Reading side-chain changes in a nanobody against a Streptomyces DUF2442 domain-containing protein

Target, the DUF2442 domain-containing protein: MEHAPIVVHRIAPSGGRRVTIRVGGTETVLGVAHKDADLIEFLRRVELPDPDELVFGDSTAIEWQADGPHVYEAEDEPPPADLP

Starting nanobody: EVQLLESGGGEVQPGGSLRLSCAASGFAFSKNIMSWYRQAPGKQREWVSTIFATGFTLYAESVKGRFTISRDNAKNTLYLQMSSLRAEDTAVYYCAKSYPPEDVTLEELNKPDYWGQGTLVTVKP

The two are predicted to dock like this:
Amino acid sequence: MEHAPIVVHRIAPSGGRRVTIRVGGTETVLGVAHKDADLIEFLRRVELPDPDELVFGDSTAIEWQADGPHVYEAEDEPPPADLP
Amino acid sequence: EVQLLESGGGEVQPGGSLRLSCAASGFAFSKNIMSWYRQAPGKQREWVSTIFATGFTLYAESVKGRFTISRDNAKNTLYLQMSSLRAEDTAVYYCAKSYPPEDVTLEELNKPDYWGQGTLVTVKP
């Protein structure tokens, strides 16, 4: 049975995605990622091997909830008013 | 051989403070992830805090803001500074060492591979 120890939660209304890790069966927040580089840094802090490969490879270590991988901002918001 | 020897437990009044120590030997202490766990009577062992070799720290929500994990790599010693102690903190506290995962399949991050014998902390009612 596999576990996904890293969870990237759905895109927050304020933008970005809360990233959590399971330690001893307990979910704990690592931070809010706004880009893949933030996620990679969180994984580096907790000493996971090859964090680039975990984020971009075919790893099952990361569960991307609700929204797809590598997307950190909602796209359904209309563009800002671009007035002169 | 790996040894983890906890000390510093005892009885304390509510709101009091204690500092636990864990003397480590038999492995490269500074390169290992170190954790504290605890087990209250009749309960399963639960995670308390972890400090990574990078210096990054994590805490269980129940102790955040009251407990501080630290390490002294020159002395091969792990610490847990506990303050604002409550009756629910009564438990045997265990020092644990973990190894980093060797592959990309992460069944349990920070899974301990060695445990100390524990030190009892009793917070009086």

The site combines a hydrophobic patch, including target Ile21, Val23, Leu30, Val46 and Leu48, with the charged target residues Arg45 and Glu47. The binder meets it mainly through CDR2 and CDR3. All structures are computer models, and the binding effects are predicted from them rather than measured. Numbering is sequential along each chain, and residues belong to the binder unless marked as the target's.

Q: Tyr59 in CDR2 only grazes target Thr28. With isoleucine in place of Tyr59, would predicted binding get stronger?

A: No, it would stay about the same. Isoleucine makes equally faint contact, and the starting design remains the running best.

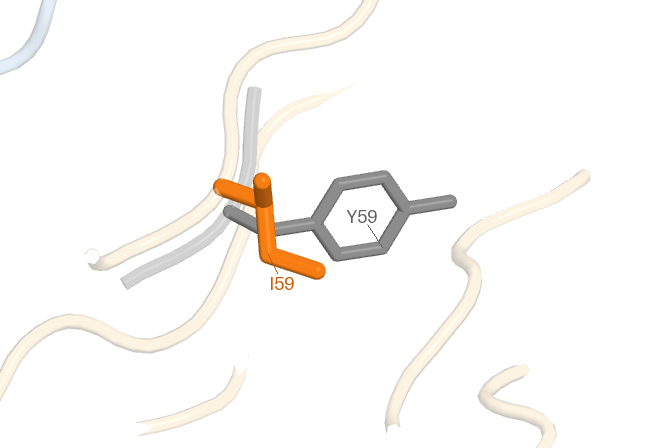
Isoleucine (orange) in place of Tyr59 (gray), with no target residue (blue in close-ups) near enough to draw. In every panel, a dashed line is a polar contact in that particular model; the text goes by what most predictions agree on, which may be fewer bonds.

Q: Thr105 in CDR3 has no steady target contact. Does a candidate with lysine in place of Thr105 and histidine in place of Tyr59 lose predicted affinity?

A: No, predicted affinity is preserved. Lys105 stays free and His59 brushes target Thr28, so both probably contribute little. Neither is kept.

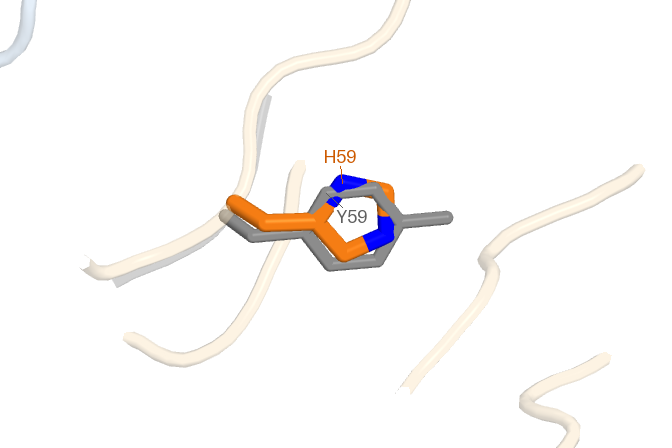
Histidine in place of Tyr59, with no target residue near enough to draw.

Q: Phe52 in CDR2 rests against target Val46 and Glu47. Is predicted binding preserved, improved or reduced with arginine in place of Phe52?

A: Greatly reduced, with no reliable pose. Despite the nearby acid, a flexible, charged chain probably substitutes poorly for a flat, nonpolar ring.

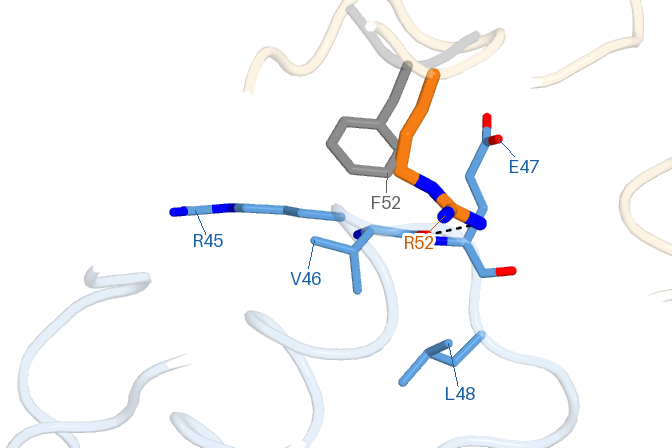
Arginine in place of Phe52, beside target Val46 and Glu47.

Q: The backbone of Ala53 hydrogen-bonds to target Glu47. With leucine in place of Ala53 as well as arginine in place of Phe52, would predicted binding get stronger?

A: No, it would weaken sharply. The pose is again uncertain, and leucine does not appear to offset the arginine.

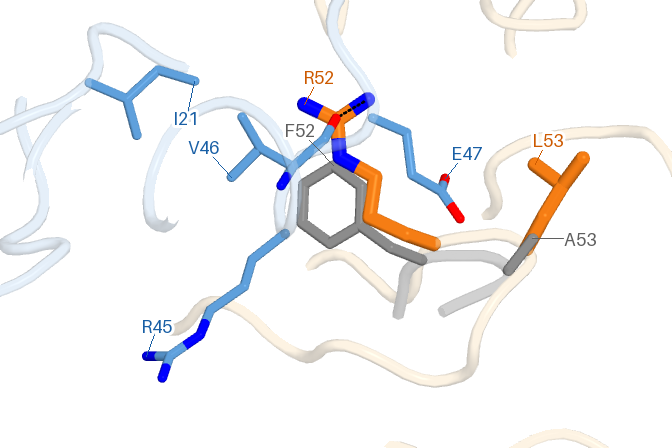
Arginine in place of Phe52 and leucine in place of Ala53, near target Arg45, Val46 and Glu47.

Q: Leu109 in CDR3 lies against target Ile21 and Leu48. Does a candidate with tryptophan in place of Leu109 lose predicted affinity?

A: No, it gains predicted affinity and becomes the running best. Trp109 keeps those contacts, reaches target Val23 and Val46, and hydrogen-bonds to the latter's backbone. Its broad ring and NH donor probably make fuller use of the patch.

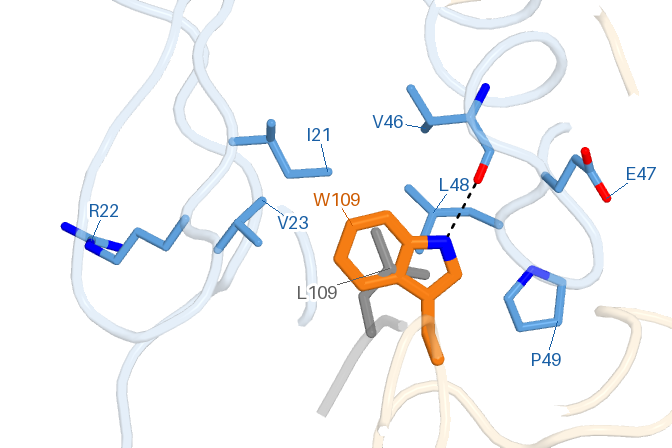
Tryptophan in place of Leu109 near target Ile21, Val23, Val46 and Leu48, with the old binder overlaid on the new pose.

Q: Ala53 bonds to target Glu47, Leu58 contacts target Thr28 and Leu30, Leu106 meets target Pro49 and Ala61, and Trp109 covers the patch. Is predicted binding preserved, improved or reduced with serine in place of Ala53, isoleucine in place of Leu58, proline in place of Leu106 and leucine in place of Trp109?

A: Reduced. Ser53 adds a hydrogen bond to target Glu47, but Ile58 loses target Leu30, Pro106 only skims the surface, and Leu109 gives up target Val23 and Val46. Lost packing may outweigh the new bond, though no single change can be blamed.

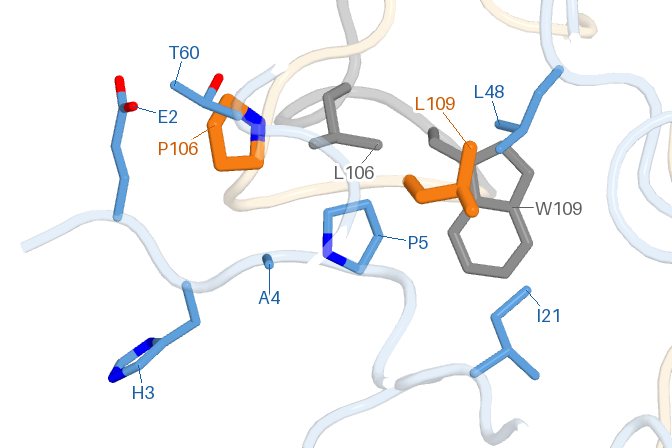
Leucine in place of Trp109 and proline in place of Leu106 near target Pro5, Ile21 and Leu48, with the old binder overlaid on the new pose.

Q: In CDR3, Tyr99 has no steady contact and Asn110 grazes target Val23. With arginine in place of Tyr99 and tyrosine in place of Asn110, would predicted binding get stronger?

A: Yes, it would, and both changes join the running best. Tyr110 settles against target Val46 and Leu48, taking over the backbone hydrogen bond from Trp109, while Arg99 stays free. The contacts suggest tyrosine as the cause, but the pair is not separated.

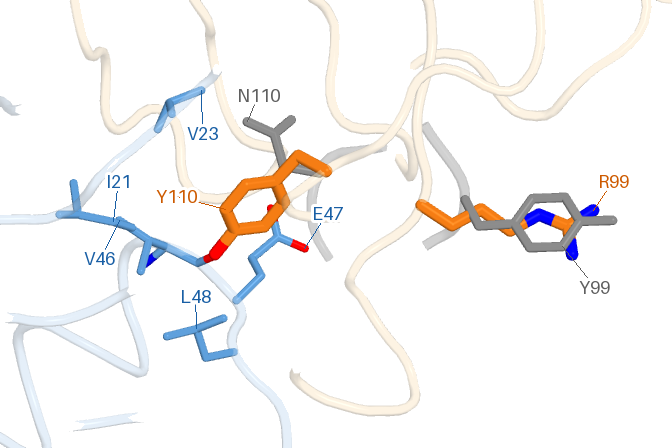
Tyrosine in place of Asn110 and arginine in place of Tyr99, with target Val23, Val46 and Leu48.

Q: Phe56 in CDR2 spans target Leu30, Arg45 and Val46, while Tyr59 brushes target Thr28. Does a candidate with valine in place of Phe56 and aspartate in place of Tyr59 lose predicted affinity?

A: Yes, the predicted loss is large. Val56 reaches only target Arg45, and Asp59 remains peripheral. Since position 59 tolerates other changes, the missing ring at 56 is the likelier cause, although the new charge could contribute.

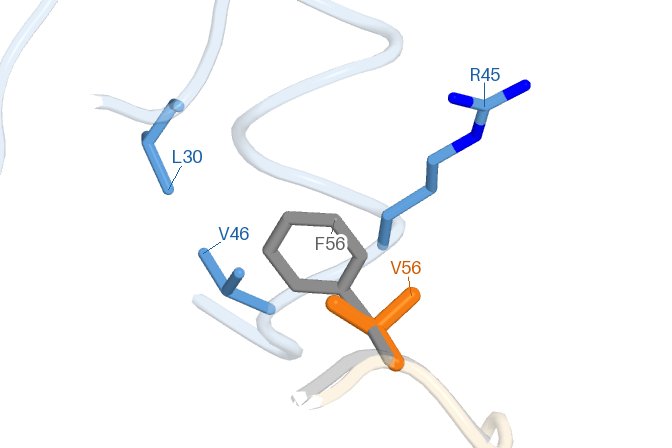
Valine in place of Phe56, with target Leu30, Arg45 and Val46.

Q: Phe52 still lies on target Val46 and Glu47. Is predicted binding preserved, improved or reduced with threonine in place of Phe52?

A: Reduced. Thr52 keeps both contacts, and it and Thr54 gain hydrogen bonds to target Glu47. However, Thr54 loses target Arg45 and Phe56 loses target Leu30, suggesting that phenylalanine helps seat the surrounding loop.

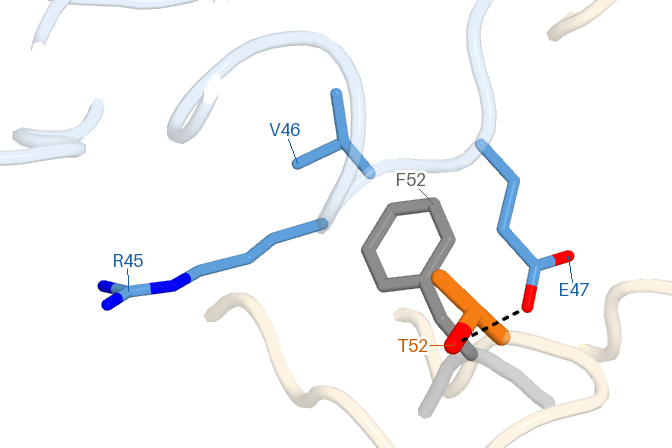
Threonine in place of Phe52, beside target Arg45, Val46 and Glu47.

Q: Phe52 and Leu58 together cover target Val46, Glu47, Thr28 and Leu30. With leucine in place of Phe52 and valine in place of Leu58, would predicted binding get stronger?

A: No, it would weaken greatly, leaving no dependable pose. Both replacements are nonpolar but smaller, so size and shape probably matter too.

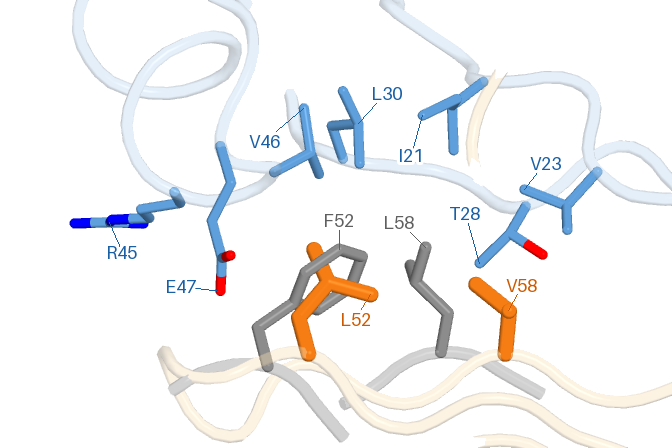
Valine in place of Leu58 and leucine in place of Phe52, with target Thr28, Leu30, Val46 and Glu47.

Q: Ile33 in CDR1 and Ala53 contact target Glu47, Phe56 spans target Leu30, Arg45 and Val46, and Tyr110 holds target Val46 and Leu48. Does a candidate with valine in place of Ile33, serine in place of Ala53, leucine in place of Phe56 and tryptophan in place of Tyr110 lose predicted affinity?

A: Yes, predicted affinity falls steeply. Ser53 adds its hydrogen bond, but Val33 hardly reaches target Glu47, Leu56 retains only target Arg45, and Trp110 merely skims target Pro5 and Arg22. Several packing losses probably add up.

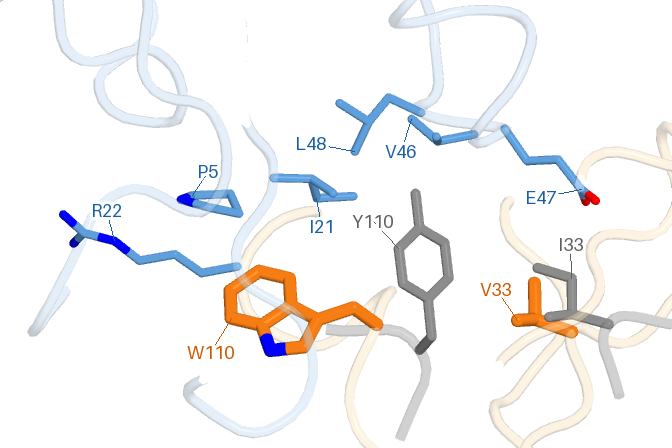
Tryptophan in place of Tyr110 and valine in place of Ile33, with target Pro5, Arg22, Val46 and Glu47.

Q: Phe52 and Phe56 both press on target Val46 and its neighbors. Is predicted binding preserved, improved or reduced with tyrosine in place of Phe52 and arginine in place of Phe56?

A: Greatly reduced, with no trustworthy pose. Burying a hydroxyl and a charge on this nonpolar surface may be costly, but their separate effects are unknown.

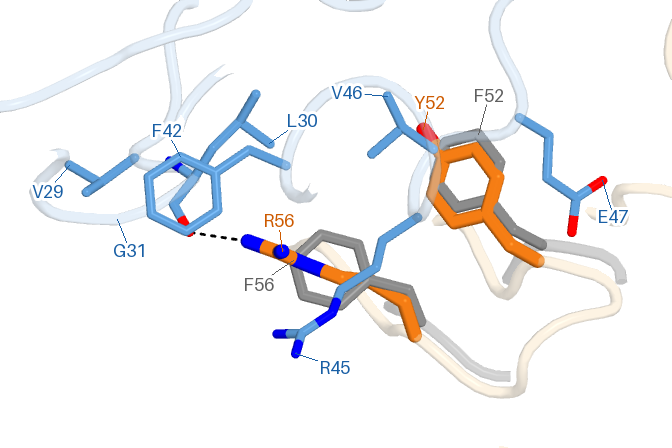
Arginine in place of Phe56 and tyrosine in place of Phe52, with target Leu30, Arg45, Val46 and Glu47.

Q: Ala53 bonds to target Glu47 through its backbone, and Leu106 now rests on target Glu2, His3 and Ala4. With serine in place of Ala53 and proline in place of Leu106, would predicted binding get stronger?

A: Yes, it would, making this the running best. The serine hydroxyl adds a hydrogen bond to target Glu47, while Pro106 has no steady contact. That bond is a plausible reason, though proline may also help by shaping CDR3.

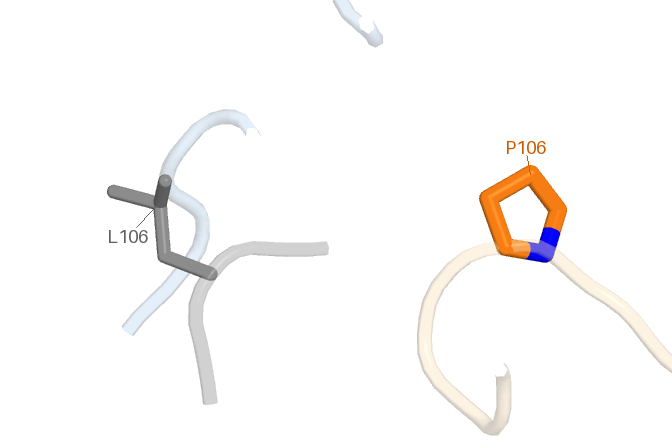
Proline in place of Leu106, with the old binder overlaid on the new pose and no target residue near enough to draw.

Q: Glu102 grazes target Pro49, Thr105 and Pro106 lack steady contacts, and Trp109 now lies against target Pro5, Leu48, Pro49, Leu54 and Ala61. Does a candidate with aspartate in place of Glu102, serine in place of Thr105, leucine in place of Pro106 and leucine in place of Trp109 lose predicted affinity?

A: No, it gains predicted affinity and becomes the running best. Leu109 sits on target Pro5, Ile21 and Leu48, while the other new residues touch only lightly. The contacts do not clearly explain the gain. Perhaps tryptophan's bulk helps at 109 only until Tyr110 occupies the neighboring space.

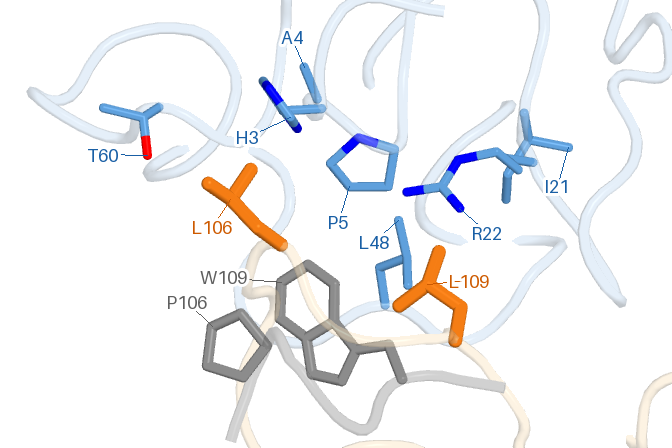
Leucine in place of both Trp109 and Pro106, with target Pro5, Ile21 and Leu48.

Q: Pro101 in CDR3 lightly touches target Glu47, Leu48 and Pro49. Is predicted binding preserved, improved or reduced with lysine in place of Pro101?

A: Reduced. Lys101 brushes target Glu47 and Pro49 without forming a salt bridge. These faint contacts explain little, but proline's rigidity may support the loop.

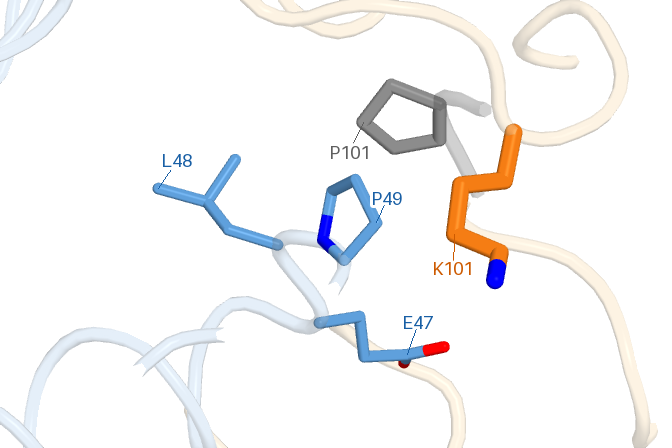
Lysine in place of Pro101, near target Glu47, Leu48 and Pro49.

Q: Phe52, Thr54 and Phe56 line target Arg45 through Glu47, with Thr54 bonding to the backbone and Pro101 grazing target Glu47. With aspartate in place of Phe52, glutamate in place of Thr54, isoleucine in place of Phe56 and arginine in place of Pro101, would predicted binding get stronger?

A: No, it would weaken severely, and no pose is convincing. Removing both rings while bringing acids near target Glu47 probably combines lost packing with repulsion.

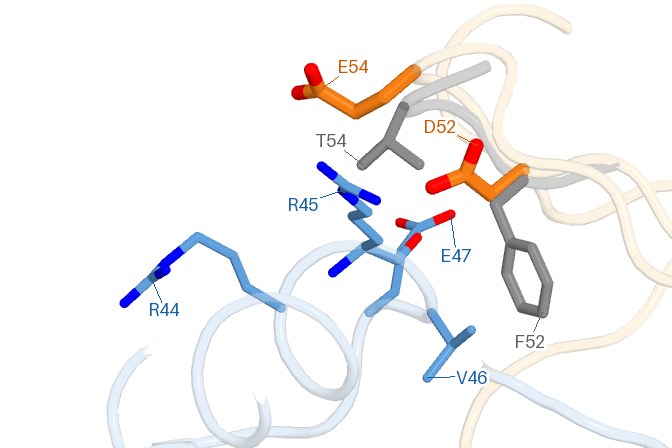
Aspartate in place of Phe52 and glutamate in place of Thr54, overlaid on the earlier pose beside target Arg45, Val46 and Glu47.

The best design overall carries Ser53, Arg99, Asp102, Ser105 and Tyr110, with Leu106 and Leu109 back as they began. Its interface is modelled with confidence, and it is predicted to bind far better than the start.

Final nanobody: EVQLLESGGGEVQPGGSLRLSCAASGFAFSKNIMSWYRQAPGKQREWVSTIFSTGFTLYAESVKGRFTISRDNAKNTLYLQMSSLRAEDTAVYYCAKSRPPDDVSLEELYKPDYWGQGTLVTVKP

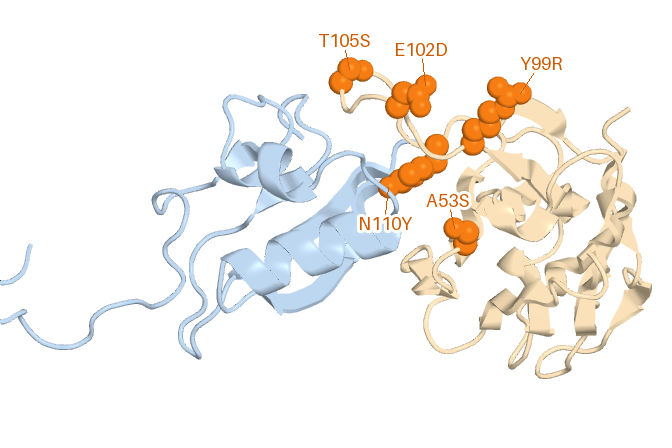
The final complex, with the target pale blue, the binder pale orange and side chains that differ from the start as orange spheres.

The predictions favor a binder that surrounds target Arg45 through Leu48. In CDR2, that means phenylalanines at 52 and 56 against target Val46, and leucine at 58 over target Thr28 and Leu30. Small hydroxyl residues fit between the rings, with Ser53 bonding to target Glu47 and Thr54 to the backbone of target Arg45.

In CDR3, they favor an aromatic residue that covers the hydrophobic patch and bonds to the backbone of target Val46. Tyr110 fills this role in the best design, with nonpolar support from Leu109 and Val104 and proline retained at 101. Positions 59 and 105 appear more tolerant. The predictions argue against shrinking or charging the CDR2 rings, trading their packing for extra hydrogen bonds, or assuming that more bulk at 109 and 110 always helps.